# Editing a nanobody against ribosomal protein bS16

The target is small ribosomal subunit protein bS16 from Acidimicrobiales.

Target sequence: MSVKLRLVRMGKKKRPTYRVIAADARSPRDGRFIEVLGTYNPVTKVVVEADGTGPSSPADIKIDSEKALKWLRQGAQPTERVRKLLEISGTWDQFKGGSN

Starting nanobody, numbered sequentially along the chain: QVQLVESGGGMVQPGGSLRLSCAASGFPMSFENMSWVRRAPGKGPEWVSYIDFLGLLILYADSVKGRFTISRDNAKNTLYLQMNSLKPEDTALYYCARTGGSSPSFDYWGQGTQVTVSS

Here is the predicted structure of the unmutated complex.
Amino acid sequence: MSVKLRLVRMGKKKRPTYRVIAADARSPRDGRFIEVLGTYNPVTKVVVEADGTGPSSPADIKIDSEKALKWLRQGAQPTERVRKLLEISGTWDQFKGGSN
Amino acid sequence: QVQLVESGGGMVQPGGSLRLSCAASGFPMSFENMSWVRRAPGKGPEWVSYIDFLGLLILYADSVKGRFTISRDNAKNTLYLQMNSLKPEDTALYYCARTGGSSPSFDYWGQGTQVTVSS
């Protein structure tokens, strides 16, 4: 069974959110998936403070590393967007550095 | 060292267009949320536009919505701002900045590029 790790858009209107899922590569568009591995919420607004430094409403990245590593070690292929999320969360480094 | 260099500013008449560029070095822009910020004479900084690092969310300040377009080219490590239908109120020094997941105190922005809209 060929598994992909990909994003699915959730939310209804002006507030998109995403789930990171493991799904059979042969059934990409049915909404059926094997497992949820995390969430990604893009930043919705950025505020710049007067001195030229700005807090932002931070993007919220939550990855269940144990689940993600399980699928990666079994050969699951992340999309480019999911791989970036795995890299930022540190899970990709755990995958690449943990076997030796 | 992290560096952001803005360019593409100039003088234009009202209704004109400019395309700003922001060249990044020292970090891969494809992993950063990015913004354009401007500072008009006598005013504090004003956020203009935002793009998340996955390209899944793009936001604009109301004052530029429909006229400005943010984009990026990750292969060139460059952020862009296409500015159309420029107004005198758009006159400002324009900066690009890293925004989002890291502390904002670590975001770099350069000297900026001046945009002047006048007849």
């Amino acid at each position: 069974m060929s598994v992909k790790l990909r994003l699915v858009r959730m939310g209804k209107k002006k507030r998109p959110t995403y789930r990171v899922i493991a799904a059979d590569a042969r059934s990409p568009r049915d909404g059926r998936f094997i497992e949820v591995l995390g969430t990604y919420n893009p930043v919705t607004k950025v505020v710049v403070e007067a001195d030229g430094t700005g807090p932002s409403s931070p993007a919220d990245i939550k990855i269940d590393s144990e689940k993600a590593l399980k699928w990666l070690r079994q050969g699951a292929q992340p999309t480019e967007r999911v791989r970036k999320l795995l890299e930022i969360s540190g899970t990709w480094d755990q995958f690449k550095g943990g076997s030796n | 060292q992290v560096q952001l260099v803005e360019s593409g500013g100039g003088m234009v008449q009202p209704g004109g267009s400019l395309r700003l560029s922001c060249a990044a070095s020292g970090f891969p822009m494809s992993f950063e949320n990015m913004s354009w910020v401007r500072r008009a004479p006598g005013k504090g900084p004003e956020w203009v536009s935002y793009i998340d690092f996955l390209g899944l969310l793009i936001l604009y300040a109301d004052s530029v919505k429909g006229r400005f377009t943010i984009s990026r080219d990750n292969a060139k490590n460059t952020l862009y701002l296409q500015m159309n239908s420029l107004k005198p109120e758009d006159t400002a020094l324009y900066y690009c900045a890293r925004t989002g997941g890291s502390s904002p105190s670590f975001d770099y922005w350069g000297q900026g590029t001046q945009v002047t809209v006048s007849s």

All the structures and binding outcomes here are computed predictions, with no measurements behind them.

## G100S and P104W

Both edits are in the binder's CDR3, where G100 makes no lasting contact and P104 only brushes target residues T53 to S56. The predicted interface after these edits is plausibly less stable, so the starting design stays.

W104 lies against target V43, V46, P55, S57 and P58 and forms a main-chain hydrogen bond with G54. Binder F106 now reaches target T53, while S100 remains unengaged. The added contacts do not explain the loss.

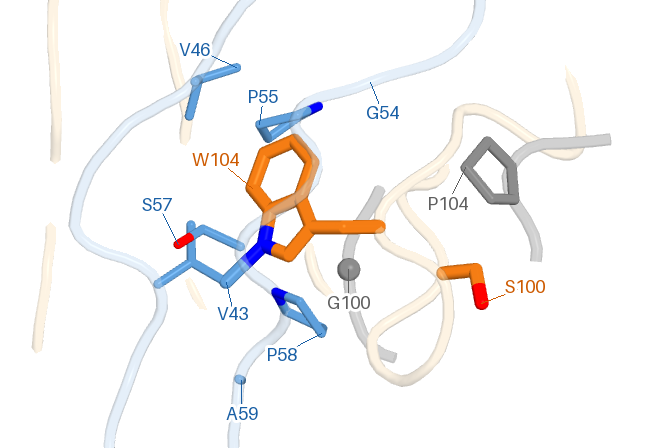
P104W and G100S near target V43, V46, G54, P55 and P58, with the old binder laid onto the new pose, old side chains gray, new ones orange and target residues blue. Throughout, dashed lines are the polar contacts of just the one model drawn; only those that persist from model to model count as bonds in the text.

## S30G and L59G

Binder S30, in CDR1, grazes target K84, and binder L59, in CDR2, grazes target V43. With glycine at both positions, predicted binding is impaired, and the edits are dropped.

No reliable pose emerges. Since little direct contact is at stake, I suspect the glycines loosen the binder's backbone, though either edit could be responsible.

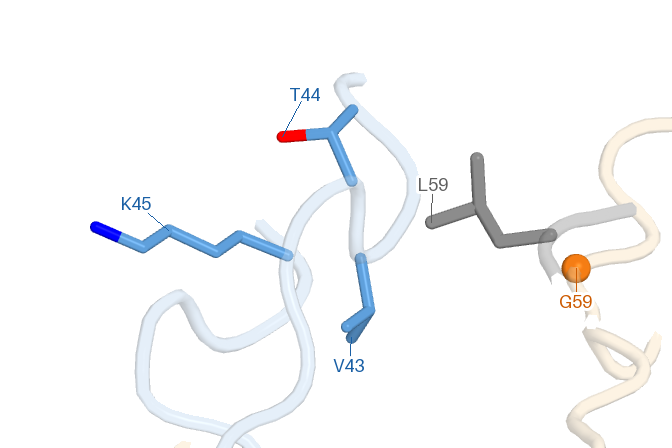
L59G beside target V43, T44 and K45.

## G55Y and L57Y

This design puts two tyrosines into CDR2, where G55 skims target R81 and L57 rests on target P16, P42 and V43. My read of the prediction is a probable loss in affinity, so neither is kept.

Y55 still only skims R81, and Y57 meets the same residues as the leucine. The rings find no new partners and may simply be awkward to accommodate.

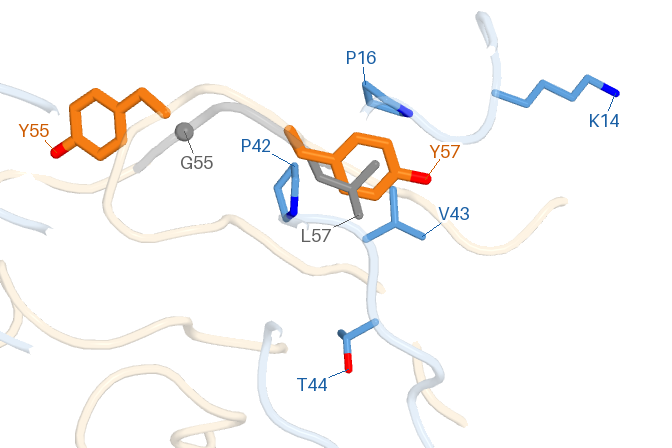
L57Y and G55Y with target K14, P16, P42, V43 and T44.

## L54I and P104G

Binder L54 sits among target Y40, R81, K84 and L85, and its backbone hydrogen-bonds to R81. Binder P104 has only its glancing contact with the target's T53 to S56 loop. With both edited, the binder is predicted to bind far less readily, and the starting design stands.

The variant cannot be placed with confidence. Isoleucine branches closer to the backbone than leucine and may fit this CDR2 site poorly, although P104G is not separated from it here.

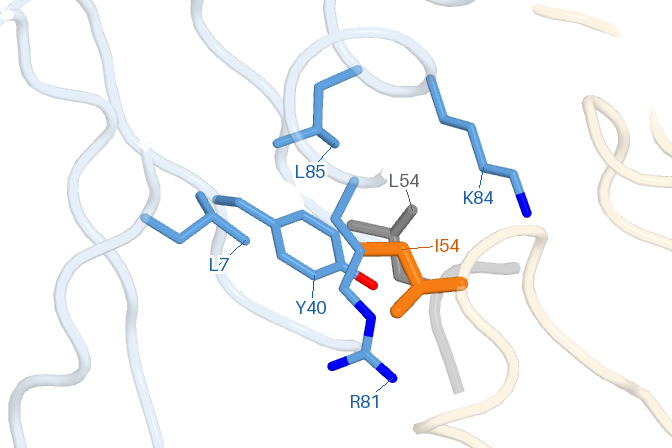
L54I among target L7, Y40, R81, K84 and L85.

## D52A

In CDR2, D52 hydrogen-bonds to target Y40. The model reports severely impaired binding when it becomes alanine, so the aspartate stays.

There is no dependable pose to inspect, but this loss belongs to a single edit. Alanine has no side-chain oxygen to accept a hydrogen bond, which suggests that the link to Y40, or the aspartate's role in shaping CDR2, is central.

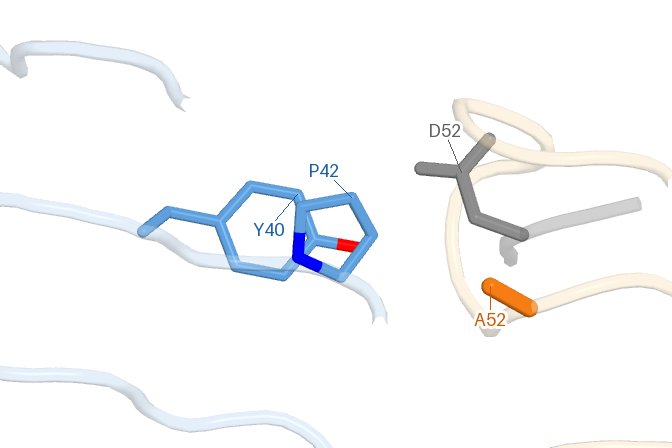
D52A next to target Y40 and P42.

## L54E and L59S

Two binder leucines turn polar: L54, lodged against target Y40, R81, K84 and L85, and L59, at the fringe of target V43. The model estimates that binding is greatly diminished, and both edits are discarded.

The pose is again uncertain. Glutamate might look attractive near arginine and lysine, but their long hydrocarbon stems can also line a nonpolar pocket. Taken with the L54I design, this suggests a need for both leucine's shape and its hydrophobicity, though neither design isolates position 54.

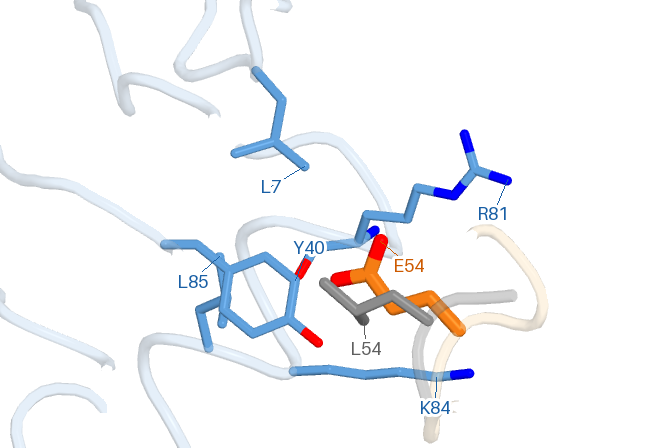
L54E among target L7, Y40, R81, K84 and L85, with the variant laid onto the earlier design's pose.

## L56N and G100N

Asparagine replaces both L56 in CDR2, which nestles against target Y18, Y40 and R81, and G100 in CDR3, which has no steady partner. The computed interface is plausibly far less stable, leaving the starting design in place.

No trustworthy complex results. A small polar amide is probably a poor substitute for leucine against two aromatic rings, but losing the glycine could also strain CDR3.

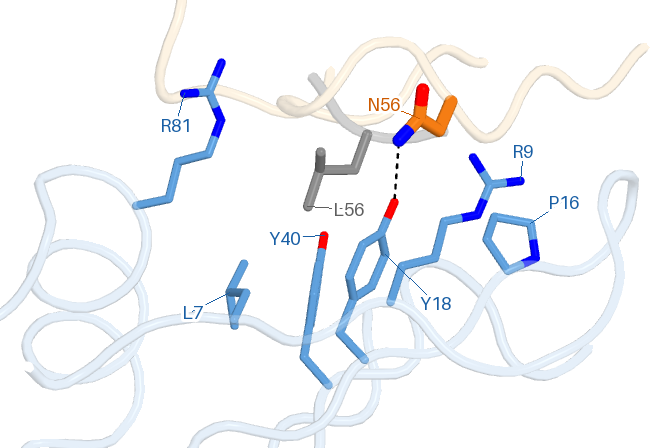
L56N near target L7, R9, P16, Y18, Y40 and R81.

## G101V and F106K

Neither G101 nor F106, both in CDR3, holds a steady contact with the target. In predicted binding the variant is improved, and it becomes the best design so far.

V101 makes a main-chain hydrogen bond with target A59 and leans on target I88, while K106 just reaches target P55. The contacts point to valine tying CDR3 to a nonpolar patch, but the gain belongs to the pair.

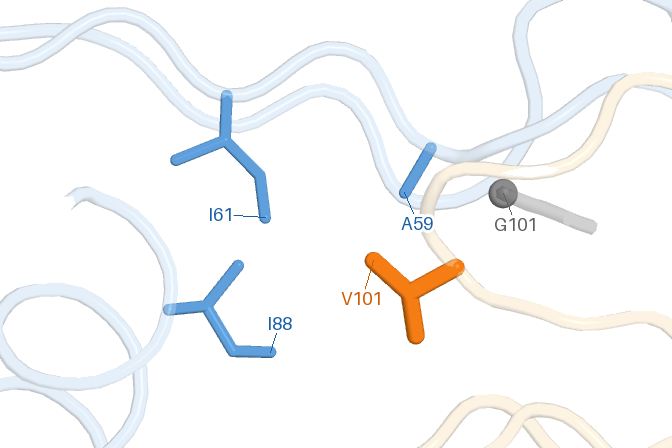
G101V with target A59, I61 and I88.

## Y50F

In the best design so far, binder Y50 lies against target V43 and P55 and hydrogen-bonds to the backbone of P42. The edit removes only its hydroxyl. I read the prediction as a probable gain in affinity, and F50 is carried forward.

The ring keeps its contacts with V43 and P55 while the hydrogen bond disappears. That bond may not have repaid the cost of stripping water from the hydroxyl.

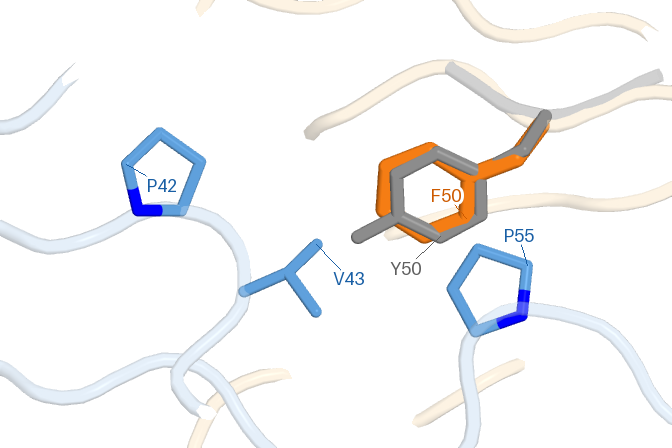
Y50F against target P42, V43 and P55.

## S30E, F31Y and L57V

In CDR1, S30 grazes target K84 and F31 rests on target K84 and E87. In CDR2, L57 covers target P16, P42 and V43. With all three edited, the binder is expected to bind less readily, so the design is set aside.

E30 still only grazes K84, and Y31 hydrogen-bonds to E87 and touches target I88. V57 keeps P42 but loses P16 and V43. That shorter reach is my main suspect, although the edits are confounded.

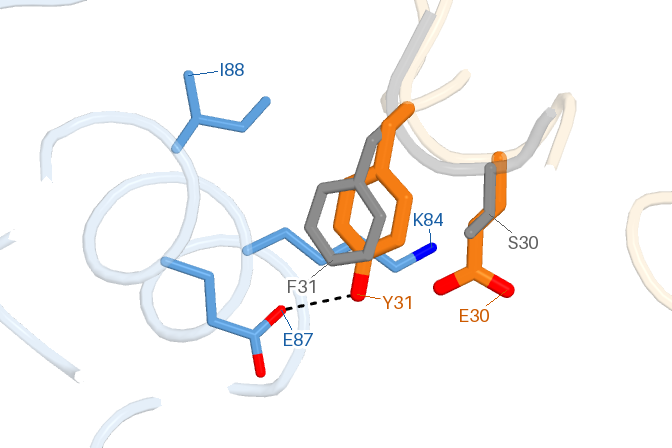
F31Y and S30E beside target K84, E87 and I88.

## F31Y

Here the only edit adds a hydroxyl to binder F31, the ring lying on target K84 and E87. The model shows essentially unaltered binding, and the best design so far keeps its phenylalanine.

Y31 retains both contacts, adds target I88 and hydrogen-bonds to E87. Water competes well for a glutamate, so the new bond may bring little net benefit.

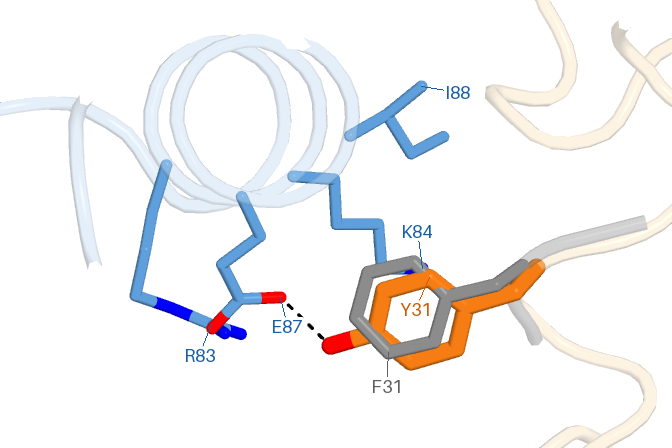
F31Y with target R83, K84, E87 and I88.

## F31Y and N33Y

The same edit at F31, over target K84 and E87, now comes with a tyrosine at binder N33, which lightly touches target P42. The model estimates diminished binding, and neither is adopted.

Y31 behaves as it does alone, Y33 meets target A59, and binder framework residue P45 picks up target G52. Because F31Y alone is neutral, N33Y is the likely cause. The contacts do not show why, though a large ring here might disturb neighboring loops.

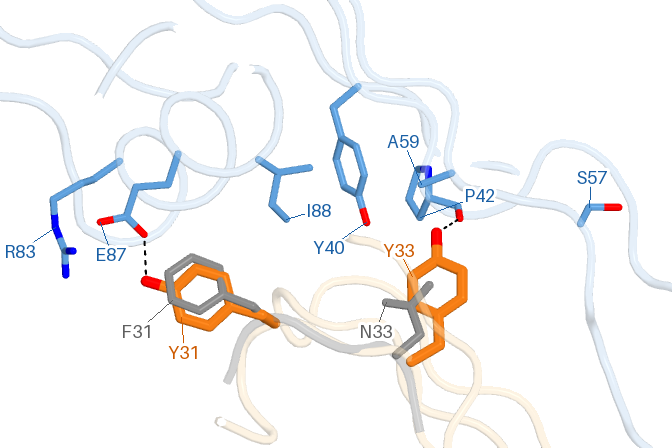
F31Y and N33Y near target Y40, P42, A59, E87 and I88.

## L56N and L59I

Binder L56 contacts target Y18, Y40 and R81, while binder L59 now brushes target P55. After these edits the modelled interface is plausibly much less stable, so both leucines remain.

The prediction settles on no convincing pose. Both designs containing L56N lose heavily, with different accompanying edits, which strengthens the inference that this site needs hydrophobic bulk.

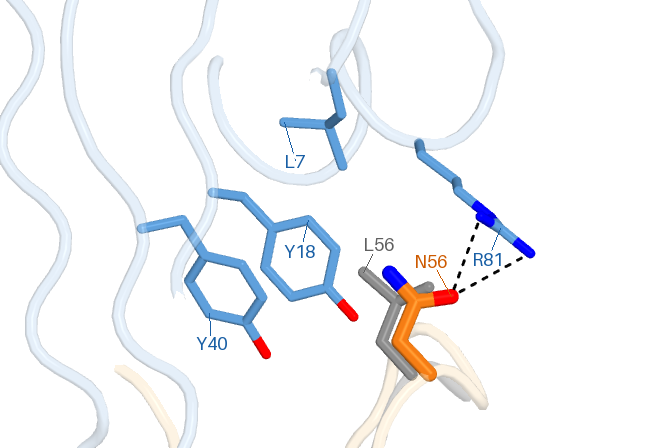
L56N facing target L7, Y18, Y40 and R81.

## L56Y and S102L

This time L56, against target Y18, Y40 and R81, becomes aromatic. In CDR3, leucine replaces S102, which skims target P58 and A59. Predicted binding is impaired, and the pair is not retained.

Y56 keeps Y18 and R81 but trades Y40 for target L7, and L102 reaches target I61 and I88. Binder W47 and F50 gain target V46, but W47 loses its main-chain bond to target G52 and its packing against T53 and G54. The losses at Y40 and along this target loop may outweigh the gains.

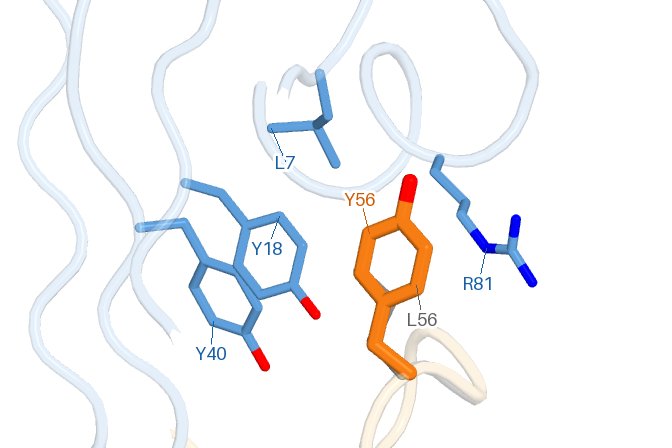
L56Y among target L7, Y18, Y40 and R81.

## F31Y, S102F and P104G

Binder F31 lies on target K84 and E87. In CDR3, S102 skims target P58 and A59, and P104 just touches P58. With these three edits the binder is predicted to bind more readily, making this the best design so far.

F102 settles on target I61 and I88, Y31 hydrogen-bonds to E87, and the G104 backbone bonds to target S56. Binder K106 now lies against target T53 and hydrogen-bonds to the backbones of T53 and P55, while binder F50 loses P55.

Since F31Y alone changes little, I favor the CDR3 edits as the explanation. The ring may cover the nonpolar patch while glycine lets the loop adjust, but neither is tested alone.

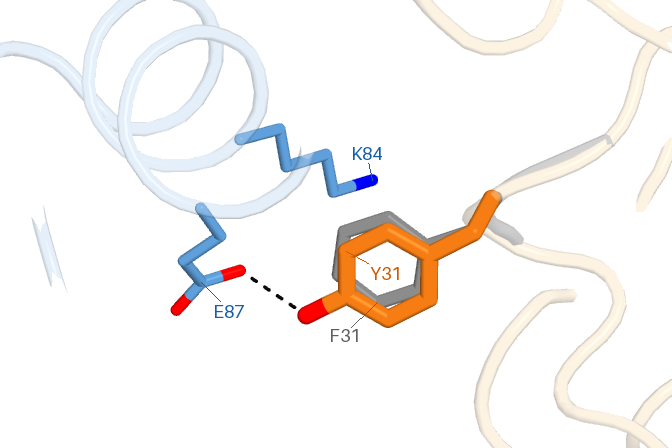
F31Y beside target K84 and E87.

## S30E and G55S

Both binder positions are peripheral, with S30 grazing target K84 and G55 grazing target R81. The prediction suggests to me a probable gain in affinity, and both edits are kept.

E30 packs against K84 and forms a salt bridge with it, whereas S55 stays marginal. The charge pair is the likelier contributor. It is absent from the earlier design containing S30E, so it may depend on the surrounding edits.

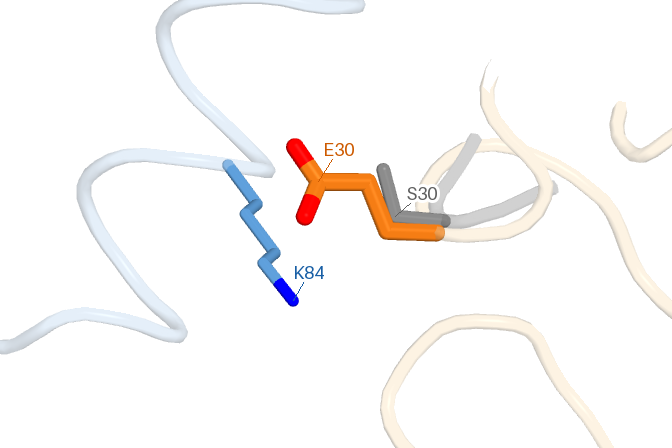
S30E with target K84.

## L57V

Binder L57, spanning target P16, P42 and V43, is shortened to valine with no other edit. The model returns strongly impaired binding, so leucine stays.

V57 holds only P42, and a new contact between binder W47 and target V48 does not compensate. Valine seems too short to span this patch. The earlier design with tyrosine here keeps the contacts without a gain, so leucine looks the best fit of those tried.

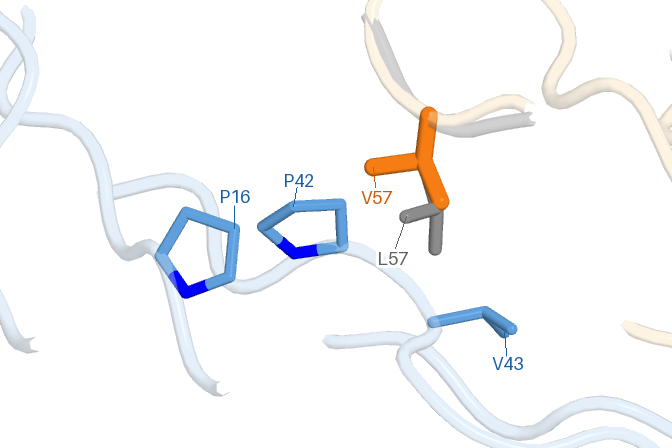
L57V against target P16, P42 and V43.

## F53L

In CDR2, F53 sits among target Y40, I61, L85 and I88. The model estimates that leucine here diminishes binding, and the edit is dropped.

L53 keeps Y40 and I88 but loses I61 and L85, and binder V101 loses its hold on target A59 and I88. Elsewhere in the binder, Y31 shifts its packing from target E87 to I88, N33 bonds to the target P42 backbone, and F50 regains target P55. The full ring probably fills the pocket and helps seat CDR3.

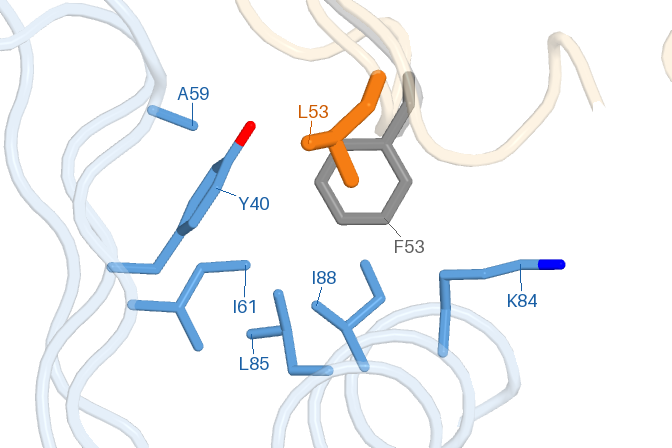
F53L among target Y40, A59, I61, K84, L85 and I88.

## The final design and what the target favors

The best design overall carries S30E, F31Y, Y50F, G55S, G101V, S102F, P104G and F106K. It is predicted to bind far better than the starting nanobody, with a confidently modelled interface.

Final sequence: QVQLVESGGGMVQPGGSLRLSCAASGFPMEYENMSWVRRAPGKGPEWVSFIDFLSLLILYADSVKGRFTISRDNAKNTLYLQMNSLKPEDTALYYCARTGVFSGSKDYWGQGTQVTVSS

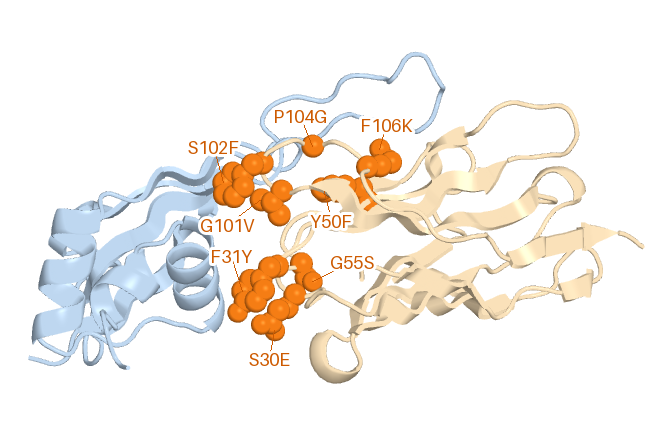
The whole final complex, with the target pale blue, the binder pale orange and side chains that differ from the start as orange spheres.

The predictions favor a largely hydrophobic CDR2 built around target Y40. Binder D52 supplies the hydrogen bond to that tyrosine, and F53 extends an aromatic ring toward target I61, L85 and I88. Leucine is preferred at binder position 54 against target R81, K84 and L85, at 56 against target Y18 and Y40, and at 57 across target P16, P42 and V43. At binder position 50, phenylalanine does better than tyrosine beside target V43.

Around this core, the favored features come from combined edits, so their individual shares are uncertain. In CDR3, V101 and F102 give nonpolar cover to the target's I61 and I88 patch, while G104 and K106 come with hydrogen bonds to the target's T53 to S56 loop, which framework W47 also grips. In CDR1, acidic E30 pairs with target K84, and either phenylalanine or tyrosine serves at position 31.

The predictions argue against removing binder D52 or shrinking F53 or L57. They also disfavor designs with polar replacements for the core leucines, isoleucine at 54, tryptophan at 104, or tyrosines at 33 and 55 to 57. Extra contacts alone are a poor guide here, since the predicted gains all leave the CDR2 core intact and refine the fit around it.